Biochemist: The target is a DinB family protein from Terrabacteria group bacterium ANGP1, and the binder is a 73-residue minibinder.
Target sequence: MQLCRSTKRPSSGQGGGNVEDRALIQQQLAVSHQIVKQCLGDITEGEAGRVQAAILTPVVWQIGHLALTNTNFIQRAGATSGVTLPARYPELFKTGTGGPANYPPLSEVVKAFDDTHAALMRTVAETKLETPAEGPRGLWKNYSEMFSFANTHRWYHIGKINSLRALLGKPRLFG
Starting binder sequence: DDDDDDDDEAFQAVKRMFRSQLDTMEEFIIDLSDSGDKEQLELMIRQYKYAKKFYLNFLNNPDVSDESEFYIN

Predicted complex (target, then binder):
Amino acid sequence: MQLCRSTKRPSSGQGGGNVEDRALIQQQLAVSHQIVKQCLGDITEGEAGRVQAAILTPVVWQIGHLALTNTNFIQRAGATSGVTLPARYPELFKTGTGGPANYPPLSEVVKAFDDTHAALMRTVAETKLETPAEGPRGLWKNYSEMFSFANTHRWYHIGKINSLRALLGKPRLFG
Amino acid sequence: DDDDDDDDEAFQAVKRMFRSQLDTMEEFIIDLSDSGDKEQLELMIRQYKYAKKFYLNFLNNPDVSDESEFYIN
Repeated sequence: MQLCRSTKRPSSGQGGGNVEDRALIQQQLAVSHQIVKQCLGDITEGEAGRVQAAILTPVVWQIGHLALTNTNFIQRAGATSGVTLPARYPELFKTGTGGPANYPPLSEVVKAFDDTHAALMRTVAETKLETPAEGPRGLWKNYSEMFSFANTHRWYHIGKINSLRALLGKPRLFG
Repeated sequence: DDDDDDDDEAFQAVKRMFRSQLDTMEEFIIDLSDSGDKEQLELMIRQYKYAKKFYLNFLNNPDVSDESEFYIN
């Protein structure tokens, strides 16, 4: 018999990851999402777009980049986000950008980040987490590790935002 | 000579990204341990272990054939 009628516990080697691994990934994404939102609580629209040096990407870029990468990880999992980002977002916010530009308002970009975050949370809930998936340079070997990397990538950008806050004269959120 | 090849500008940039990532997570973990939020602290420590694993995977697997999909900034 290959299938159990009722399973309340994870089965080894079959289907998606166990419930606790899924819940852990979702809890970690919820924390990083909340920290990003807290970092923005005292940032004005004028401050969000401020280019403080030629090589420093502004706060609004950091958030747009996180919104875009949420959709990229959803696509890598073979899913669709159900969120239509404005057509300019890939060119404005992809890796290697962040120079002077006519950026959208921070409020718009934060909504995009929130919407794509919710879509990523749904993707994590629905994906078979043990499915093999090779990341660049061997960074991950399955979808479970890929979603964990999506979260650790957010922490890189949280650090950038924390530094940008300091350059704006804002108090550090942590550290 | 091989050490010089490993120190190229792109490799060092990615290496700095991972160090910054770990440093940021460490700062948050320290704040959590001071606040006494044990559940969030445990959650964050587990995520930090993944970040270290990803860093080690990067250091030990330089032969990744598809660099165009590497999303670092």
Every structure and every binding outcome we discuss is a model's computation, not a laboratory measurement. What happens to binding of the target when the binder carries glutamine in place of Phe54, on its second helix?

Structural biologist: Binding probably deteriorates. In the starting design, Phe54 packs against target residues Leu139, Glu145, Ser148, Phe149 and Thr152. Gln54 keeps only Phe149. A hydrogen bond gained between binder Gln47 and target Thr152 doesn't make up for that in the prediction. A likely reason is that a polar side chain gives less hydrophobic contact beside Leu139 and Phe149. The starting design remains the current lead.

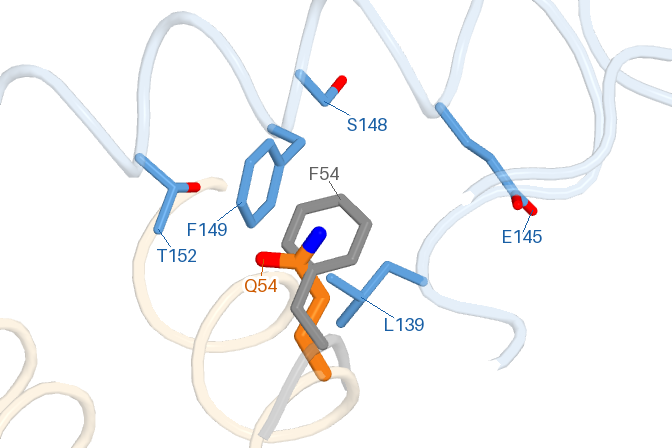
Glutamine in place of binder Phe54 (old side chain gray, new one orange), with target residues Leu139, Glu145, Ser148, Phe149 and Thr152 in blue. Throughout, dashed lines are the polar contacts of just the one model drawn; the text counts only contacts that most of the models share.

Biochemist: Does a triple replacement reduce the binder's affinity for the target: leucine in place of Phe18, asparagine in place of Phe28 and aspartate in place of Glu39?

Structural biologist: Yes, predicted affinity falls a long way. On the first helix of the lead, Phe18 packs on target Leu139 and Phe149, while Phe28 sits against Val31, Ile35, Trp155 and Phe174. Glu39, on the second helix, only grazes target Gln27. The model can't place the variant reliably, so there are no new contacts to read. Swapping aromatic Phe28 for small, polar asparagine may well hurt in such greasy surroundings, but the trial can't separate the three edits. The lead stands.

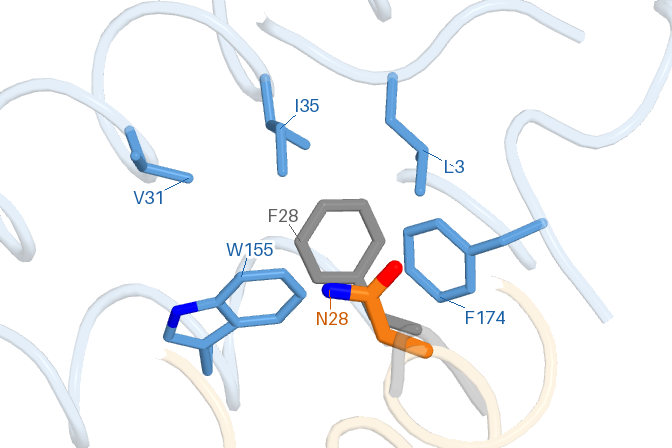
Asparagine in place of binder Phe28, with target residues Leu3, Val31, Ile35, Trp155 and Phe174.

Biochemist: Does combining aspartate in place of Ser20, histidine in place of Gln47 and leucine in place of Phe54 improve binding to the target?

Structural biologist: No, it is predicted to make binding much worse. Residue 20, on the first helix, packs on target Tyr156 before and after. On the second helix, Gln47 hydrogen-bonds to target Asn151 and to the backbone of Ser148, and also packs on Gln28 and Thr152. His47 keeps only packing on Gln28 and Ser148. Leu54 retains Phe149 alone from Phe54's wider set. Lost polar contacts at 47 and the smaller side chain at 54 could both contribute; their shares are unknown. The lead doesn't change.

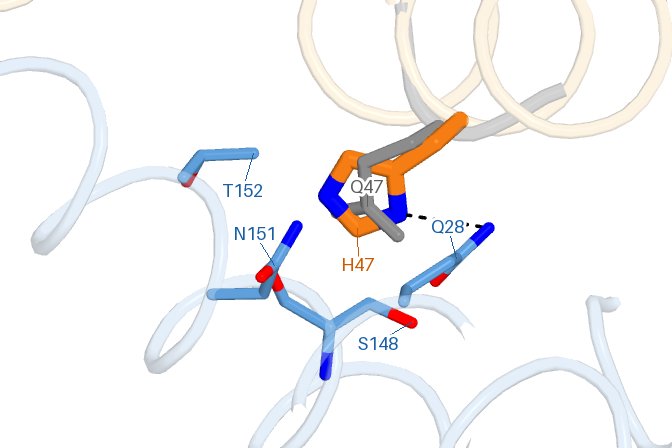
Histidine in place of binder Gln47, with target residues Gln28, Ser148, Asn151 and Thr152.

Biochemist: Is the variant with tryptophan in place of Phe28, lysine in place of Gln47 and aspartate in place of Glu69 predicted to strengthen or weaken binding to the target?

Structural biologist: Predicted to weaken it, and severely. The lead has Phe28 in its hydrophobic site, Gln47 hydrogen-bonded to the target, and Glu69, in the C-terminal loop, in a salt bridge with target Arg76. For the variant, the model offers no trustworthy arrangement, so the fate of each contact is unknown. Lysine brings a positive charge where neutral glutamine was making hydrogen bonds, which may be unfavorable, but no single edit can be blamed. We keep the lead.

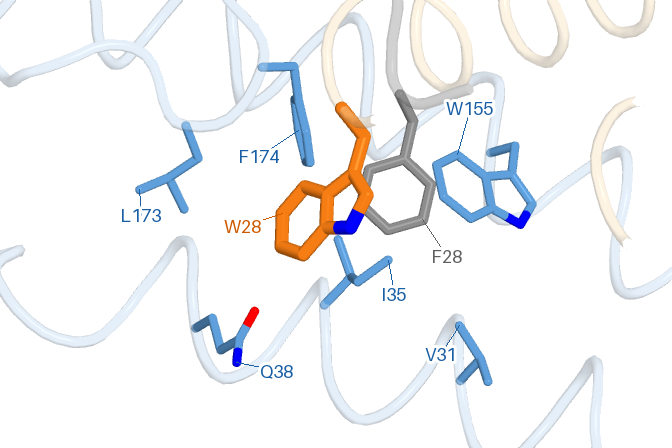
Tryptophan in place of binder Phe28, with target residues Val31, Ile35, Gln38, Trp155, Leu173 and Phe174.

Biochemist: I'd welcome your opinion on whether tryptophan in place of Phe28, together with arginine in place of Lys53 and alanine in place of Phe54, pushes the affinity of the binder up or down.

Structural biologist: Down, by prediction. This time Trp28 is placed, and it packs on target Ile35, Cys39, Trp155, Ile158, Asn162, Leu173 and Phe174, a broader set than Phe28 had. The second helix fares differently: Arg53 loses Lys53's salt bridge with target Glu145, and Ala54 no longer holds any lasting contact. Alanine is probably too small to replace Phe54's packing. More contact at 28 doesn't rescue the group, though tryptophan's own effect stays hidden. The lead is unchanged.

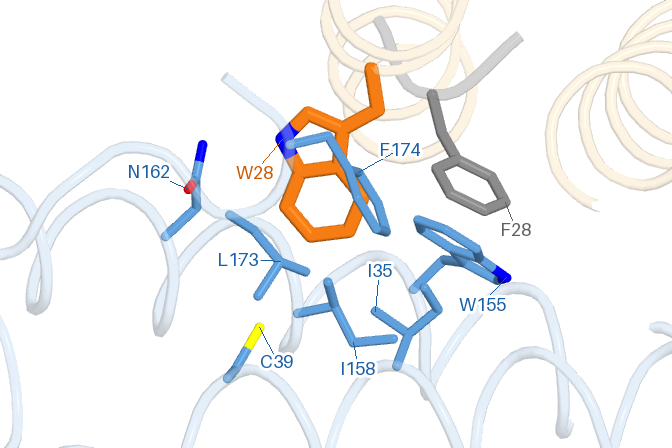
Tryptophan in place of binder Phe28, with target residues Ile35, Cys39, Trp155, Ile158, Asn162, Leu173 and Phe174.

Biochemist: I'm deciding whether to order the variant with isoleucine in place of Thr24, glutamine in place of Phe54 and phenylalanine in place of Asn57. Does it bind the target better or worse than the current lead?

Structural biologist: Worse; predicted binding drops sharply. Thr24, on the first helix, packs on target Trp155, Ile158, Gly159 and Phe174; Ile24 keeps Trp155 and Phe174. Gln54 has only a faint touch on Phe149 and Thr152. Asn57's side chain hydrogen-bonds to the backbone of target Gly138, whereas Phe57 finds no stable partner. Phenylalanine can't form that side-chain hydrogen bond, a plausible part of the loss. The binder also shifts on the target, so the causes stay mixed, and the lead stays put.

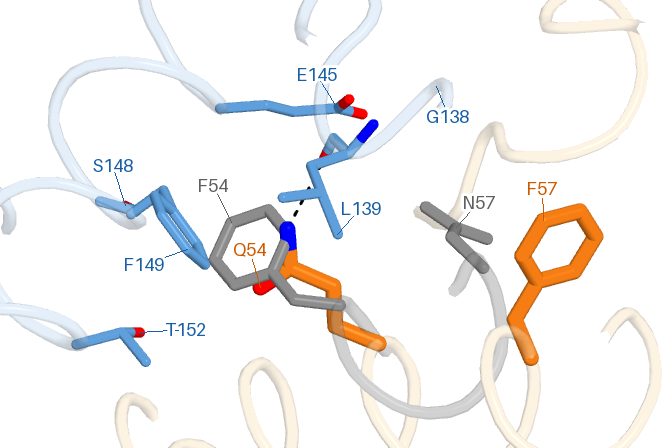
Glutamine in place of binder Phe54 and phenylalanine in place of Asn57, with target residues Gly138, Leu139, Glu145, Ser148, Phe149 and Thr152.

Biochemist: What happens to binding of the target when the binder carries serine in place of Leu43, lysine in place of Phe70 and serine in place of Ile72?

Structural biologist: Binding probably deteriorates. Leu43, on the second helix, packs on target Leu24 and Gln27, and its backbone hydrogen-bonds to Gln28. Ser43 offers a hydrogen bond to Gln27 instead. In the C-terminal loop, residue 70 has no lasting contact either way, and Ser72 loses Ile72's slight touch on target Thr95. The pose moves, and binder Asp7 gains a salt bridge with target Arg137, yet the prediction still falls. Reduced hydrophobic packing at 43 may contribute. The lead holds.

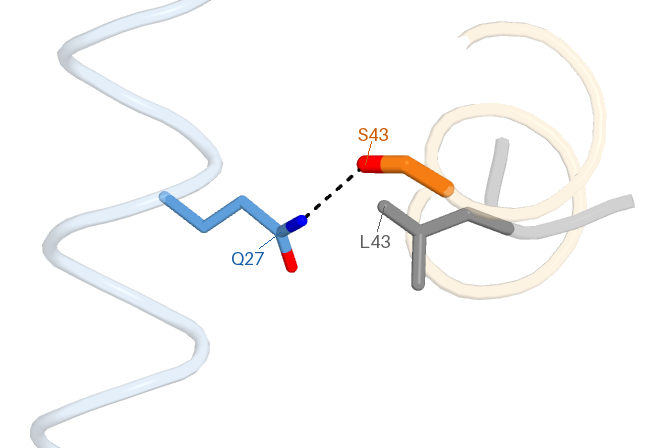
Serine in place of binder Leu43, the old binder laid onto the new pose, with target residue Gln27.

Biochemist: Does tyrosine in place of Ile72 reduce the binder's affinity for the target?

Structural biologist: No, predicted affinity increases. Ile72 scarcely reaches target Thr95, while Tyr72 packs on it. Nearby, the backbone of binder Pro62 gains a hydrogen bond to target Arg137; on the first helix, Phe18 gives up Leu139. Tyrosine's larger aromatic side chain probably helps it reach the target. This is a single replacement, so the gain belongs to it. Tyr72 is carried forward in the new current lead.

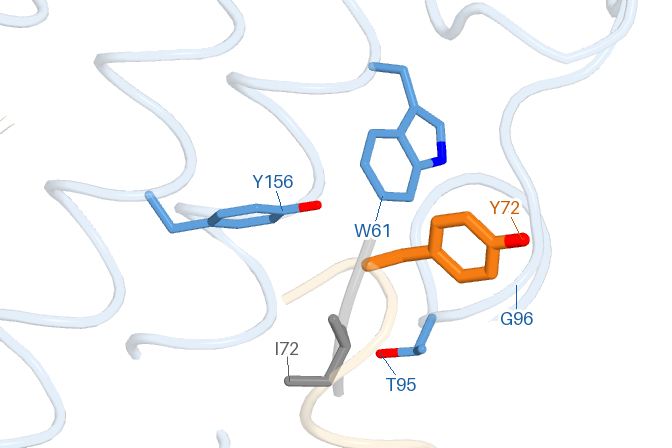
Tyrosine in place of binder Ile72, the old binder laid onto the new pose, with target residues Trp61, Thr95, Gly96 and Tyr156.

Biochemist: Does proline in place of Asp63, in that same loop, improve binding to the target?

Structural biologist: No, it is predicted to make binding far worse. Asp63's backbone hydrogen-bonds to target Arg137. Pro63 packs on Arg137 instead, but the backbone hydrogen bonds from binder Asn61 and Pro62 to that arginine disappear, as does Glu69's salt bridge with target Arg76. Losing these polar links together probably accounts for much of the drop. The lead with Tyr72 remains.

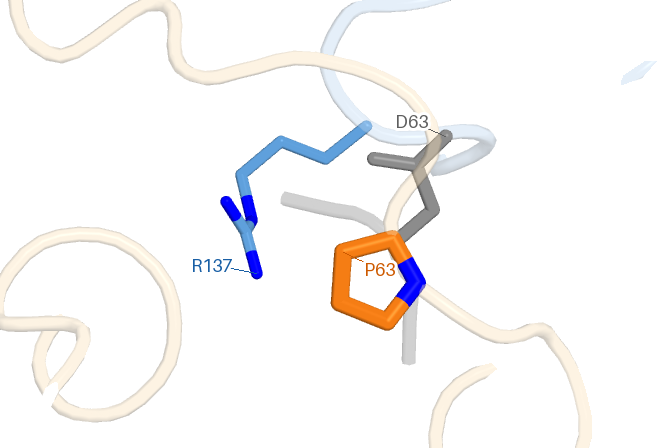
Proline in place of binder Asp63, the old binder laid onto the new pose, with target residue Arg137.

Biochemist: Is the variant with aspartate in place of Thr24, leucine in place of Met44 and glycine in place of Asp63 predicted to strengthen or weaken binding to the target?

Structural biologist: Predicted to weaken it greatly. Asp24 keeps target Trp155 but loses Ile158, Gly159 and Phe174. Leu44, on the second helix, has only a light touch on Trp155, where Met44 packs properly. Gly63 loses the backbone hydrogen bond to Arg137. The pose shifts too. A negative charge at 24, among largely hydrophobic neighbors, is a reasonable suspect, but the edits aren't separated. No change to the lead.

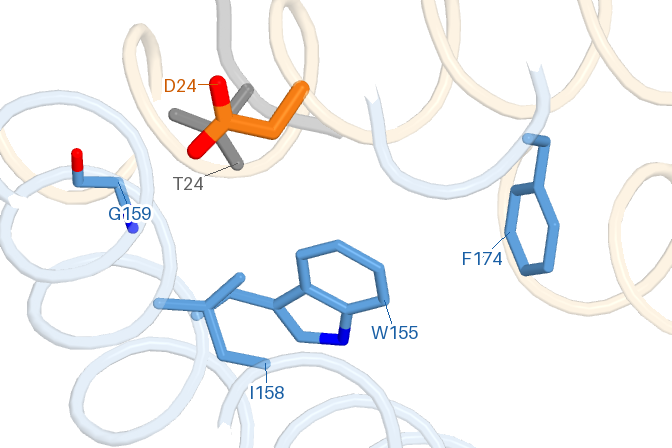
Aspartate in place of binder Thr24, with target residues Trp155, Ile158, Gly159 and Phe174.

Biochemist: I'd welcome your opinion on whether glutamine in place of Met25, arginine in place of Met44 and arginine in place of Lys53 push the affinity of the binder up or down.

Structural biologist: Down, according to the prediction. Gln25, on the first helix, still packs on target Trp155. Arg44 leaves Trp155 for Val31 and Ile35, and Arg53 again lacks the salt bridge with Glu145, despite keeping lysine's positive charge. With the pose shifted, binder Thr24 and Glu27 both lose Phe174. Placing a charged arginine against Val31 and Ile35 is probably unfavorable, though its share can't be isolated. The lead carries on.

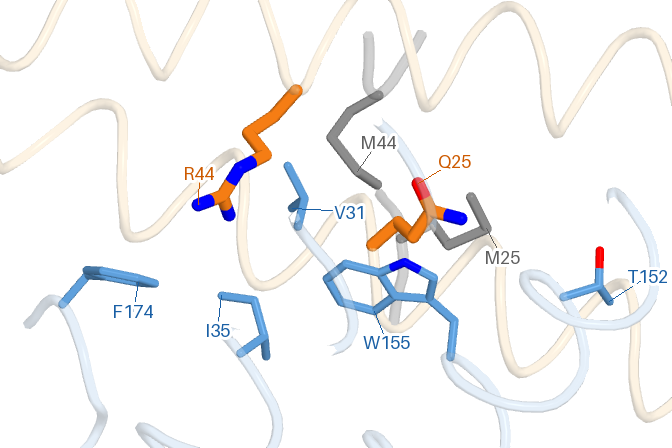
Arginine in place of binder Met44 and glutamine in place of Met25, with target residues Val31, Ile35, Thr152, Trp155 and Phe174.

Biochemist: I'm deciding whether to order the variant with proline in place of Phe28. Does it bind the target better or worse than the current lead?

Structural biologist: Worse; predicted binding drops heavily. In this lead, Phe28 packs on target Ile35, Trp155 and Phe174. With Pro28 the model finds no dependable placement, so no replacement contacts can be described. Proline lacks the aromatic ring and tends to disrupt helices, and either could explain the result. Here the replacement stands alone, so the loss is its own. Phe28 stays in the lead.

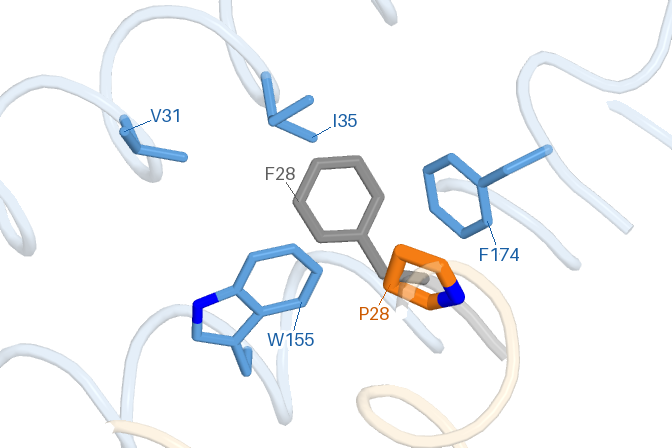
Proline in place of binder Phe28, with target residues Val31, Ile35, Trp155 and Phe174.

Biochemist: What happens to binding of the target when the binder carries threonine in place of Val64, in the C-terminal loop?

Structural biologist: Binding probably deteriorates. Locally that is unexpected: Val64 only brushes target Arg137, while Thr64 packs on it. Elsewhere, binder Tyr50 loses target Glu20 and binder Phe70 loses target Phe149. Those losses fit the direction, but the contacts don't show how residue 64 would cause them. Val64 is retained.

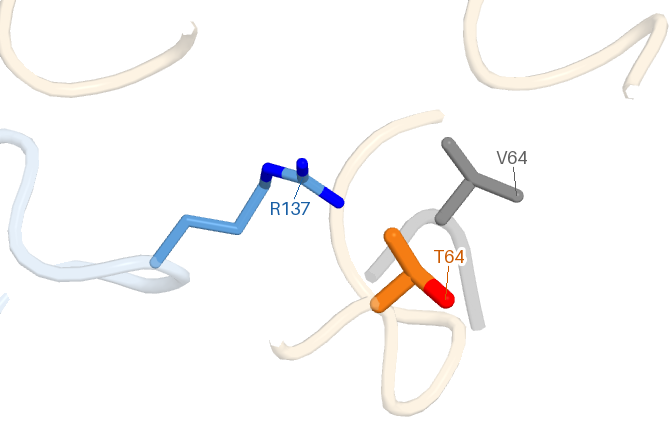
Threonine in place of binder Val64, with target residue Arg137.

Biochemist: Does tryptophan in place of Phe54 reduce the binder's affinity for the target?

Structural biologist: Yes, predicted affinity decreases strongly. Trp54 keeps target Leu139, Ser148, Phe149 and Thr152, and even adds a hydrogen bond to Leu139's backbone. But binder Asn57 loses its own hydrogen bond to that backbone, Phe58 loses its packing on Arg137, and Asn61 loses a hydrogen bond to Arg137's backbone. Tryptophan is probably too bulky here and disturbs its neighbors. The lead keeps Phe54.

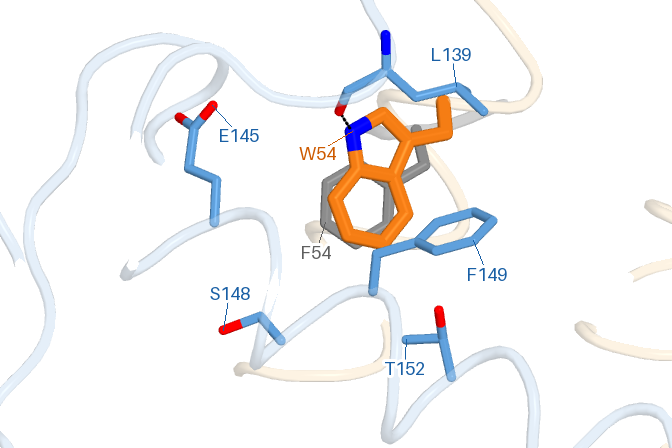
Tryptophan in place of binder Phe54, with target residues Leu139, Glu145, Ser148, Phe149 and Thr152.

Biochemist: Does the combination of asparagine in place of Asp37, alanine in place of Gln40 and proline in place of Asp63 improve binding to the target?

Structural biologist: Yes, by prediction. Residue 37, in the loop between the helices, has no lasting target contact before or after, and Ala40, on the second helix, gives up only a weak touch on Val31. Pro63 again exchanges a backbone hydrogen bond for packing on Arg137. The pose shifts: binder Met17 gains Phe149, Phe18 gains Thr152, and Gln21 hydrogen-bonds to Thr152 itself rather than its backbone. Proline at 63 alone was harmful, so its effect seems to depend on its companions, but the contacts don't reveal how. All three replacements join Tyr72 in the new current lead.

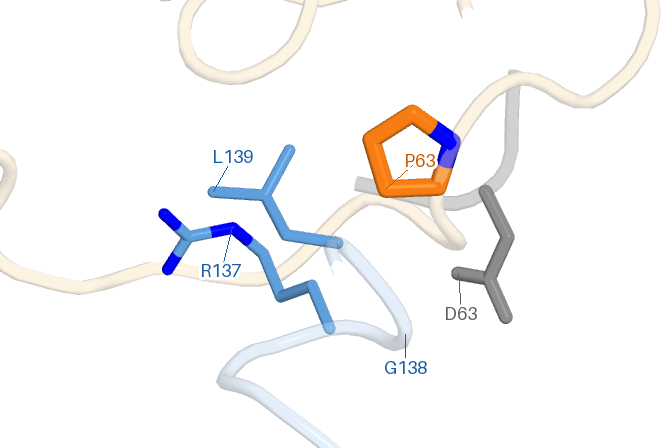
Proline in place of binder Asp63, the old binder laid onto the new pose, with target residues Arg137, Gly138 and Leu139.

Biochemist: Is the variant with alanine in place of Gln21, on the first helix, predicted to strengthen or weaken binding to the target?

Structural biologist: Predicted to weaken it. Gln21 hydrogen-bonds to target Thr152 and packs on Thr152 and Trp155. Ala21 packs on Trp155 and Tyr156, but can't make a side-chain hydrogen bond, which probably costs affinity. Binder Glu27 also loses its hydrogen bond to target Asn162, while Phe18 and Thr24 gain some packing. Gln21 stays.

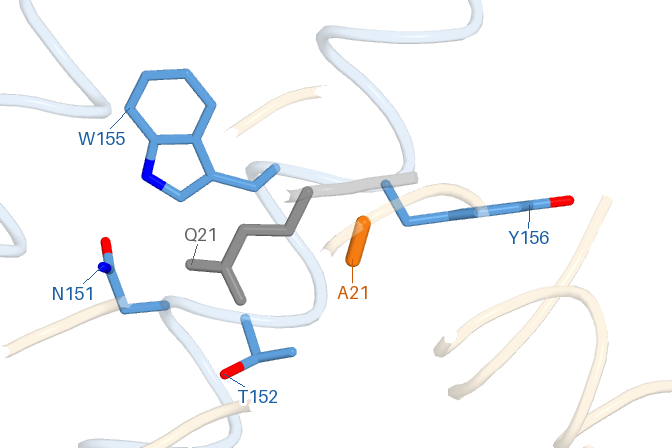
Alanine in place of binder Gln21, with target residues Asn151, Thr152, Trp155 and Tyr156.

Biochemist: I'd welcome your opinion on whether histidine in place of Gln47, on its own this time, pushes the affinity of the binder up or down.

Structural biologist: Down, and by a wide margin in the prediction. In this lead, Gln47 hydrogen-bonds to target Gln27 and packs on Gln28 and Val31. His47 hydrogen-bonds to Asn151 instead, packing there and on Gln28. The pose shifts, and the hydrogen bonds from binder Gln21 to Thr152 and from Glu27 to Asn162 are lost. One local hydrogen bond replaces another, so the damage probably lies largely in those wider losses. The lead stands.

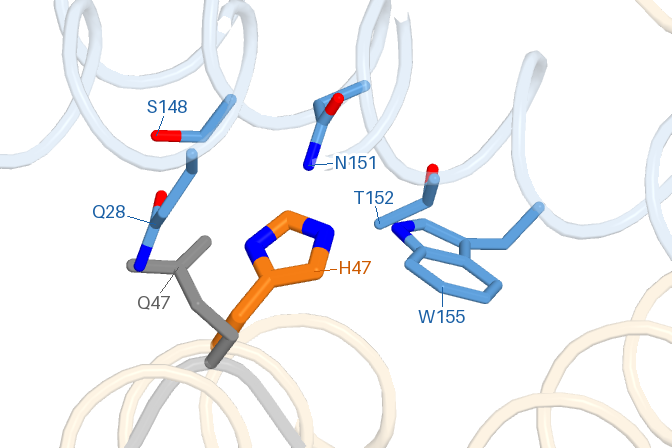
Histidine in place of binder Gln47, the old binder laid onto the new pose, with target residues Gln28, Ser148, Asn151, Thr152 and Trp155.

Biochemist: Which design is the overall best, then?

Structural biologist: The one with Asn37, Ala40, Pro63 and Tyr72, predicted to bind far better than the starting design.
Final binder sequence: DDDDDDDDEAFQAVKRMFRSQLDTMEEFIIDLSDSGNKEALELMIRQYKYAKKFYLNFLNNPPVSDESEFYYN

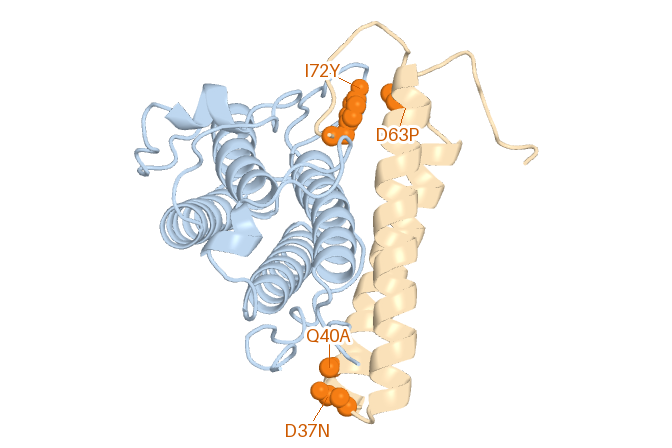
The whole final complex, with the target pale blue, the binder pale orange, and side chains that differ from the start as orange spheres.

Biochemist: What does this target want from a binder?

Structural biologist: The predictions favor an aromatic anchor on each helix. Phe28 faces target Trp155, Ile158, Leu173 and Phe174; proline fails there alone, and asparagine and tryptophan appear only in losing groups. Phe54 faces Ser148 and Phe149; glutamine and tryptophan each fail alone, so neither a polar nor a bulkier side chain suits it.

Keep glutamine at 21 and 47, where alanine and histidine, respectively, lose ground. Hydrophobic Leu43 and Met44 look worth keeping beside Val31, Ile35 and Trp155, as does Thr24 near Trp155, though their replacements were tested only in groups. Acidic Glu27 and Asp31 pair with target Arg172 in the final model, but neither was varied.

In the C-terminal loop, preserve the polar links to Arg137, keep Val64, and favor tyrosine at 72. Treat Pro63 as conditional: it is predicted to hurt alone, and to be acceptable alongside Asn37 and Ala40.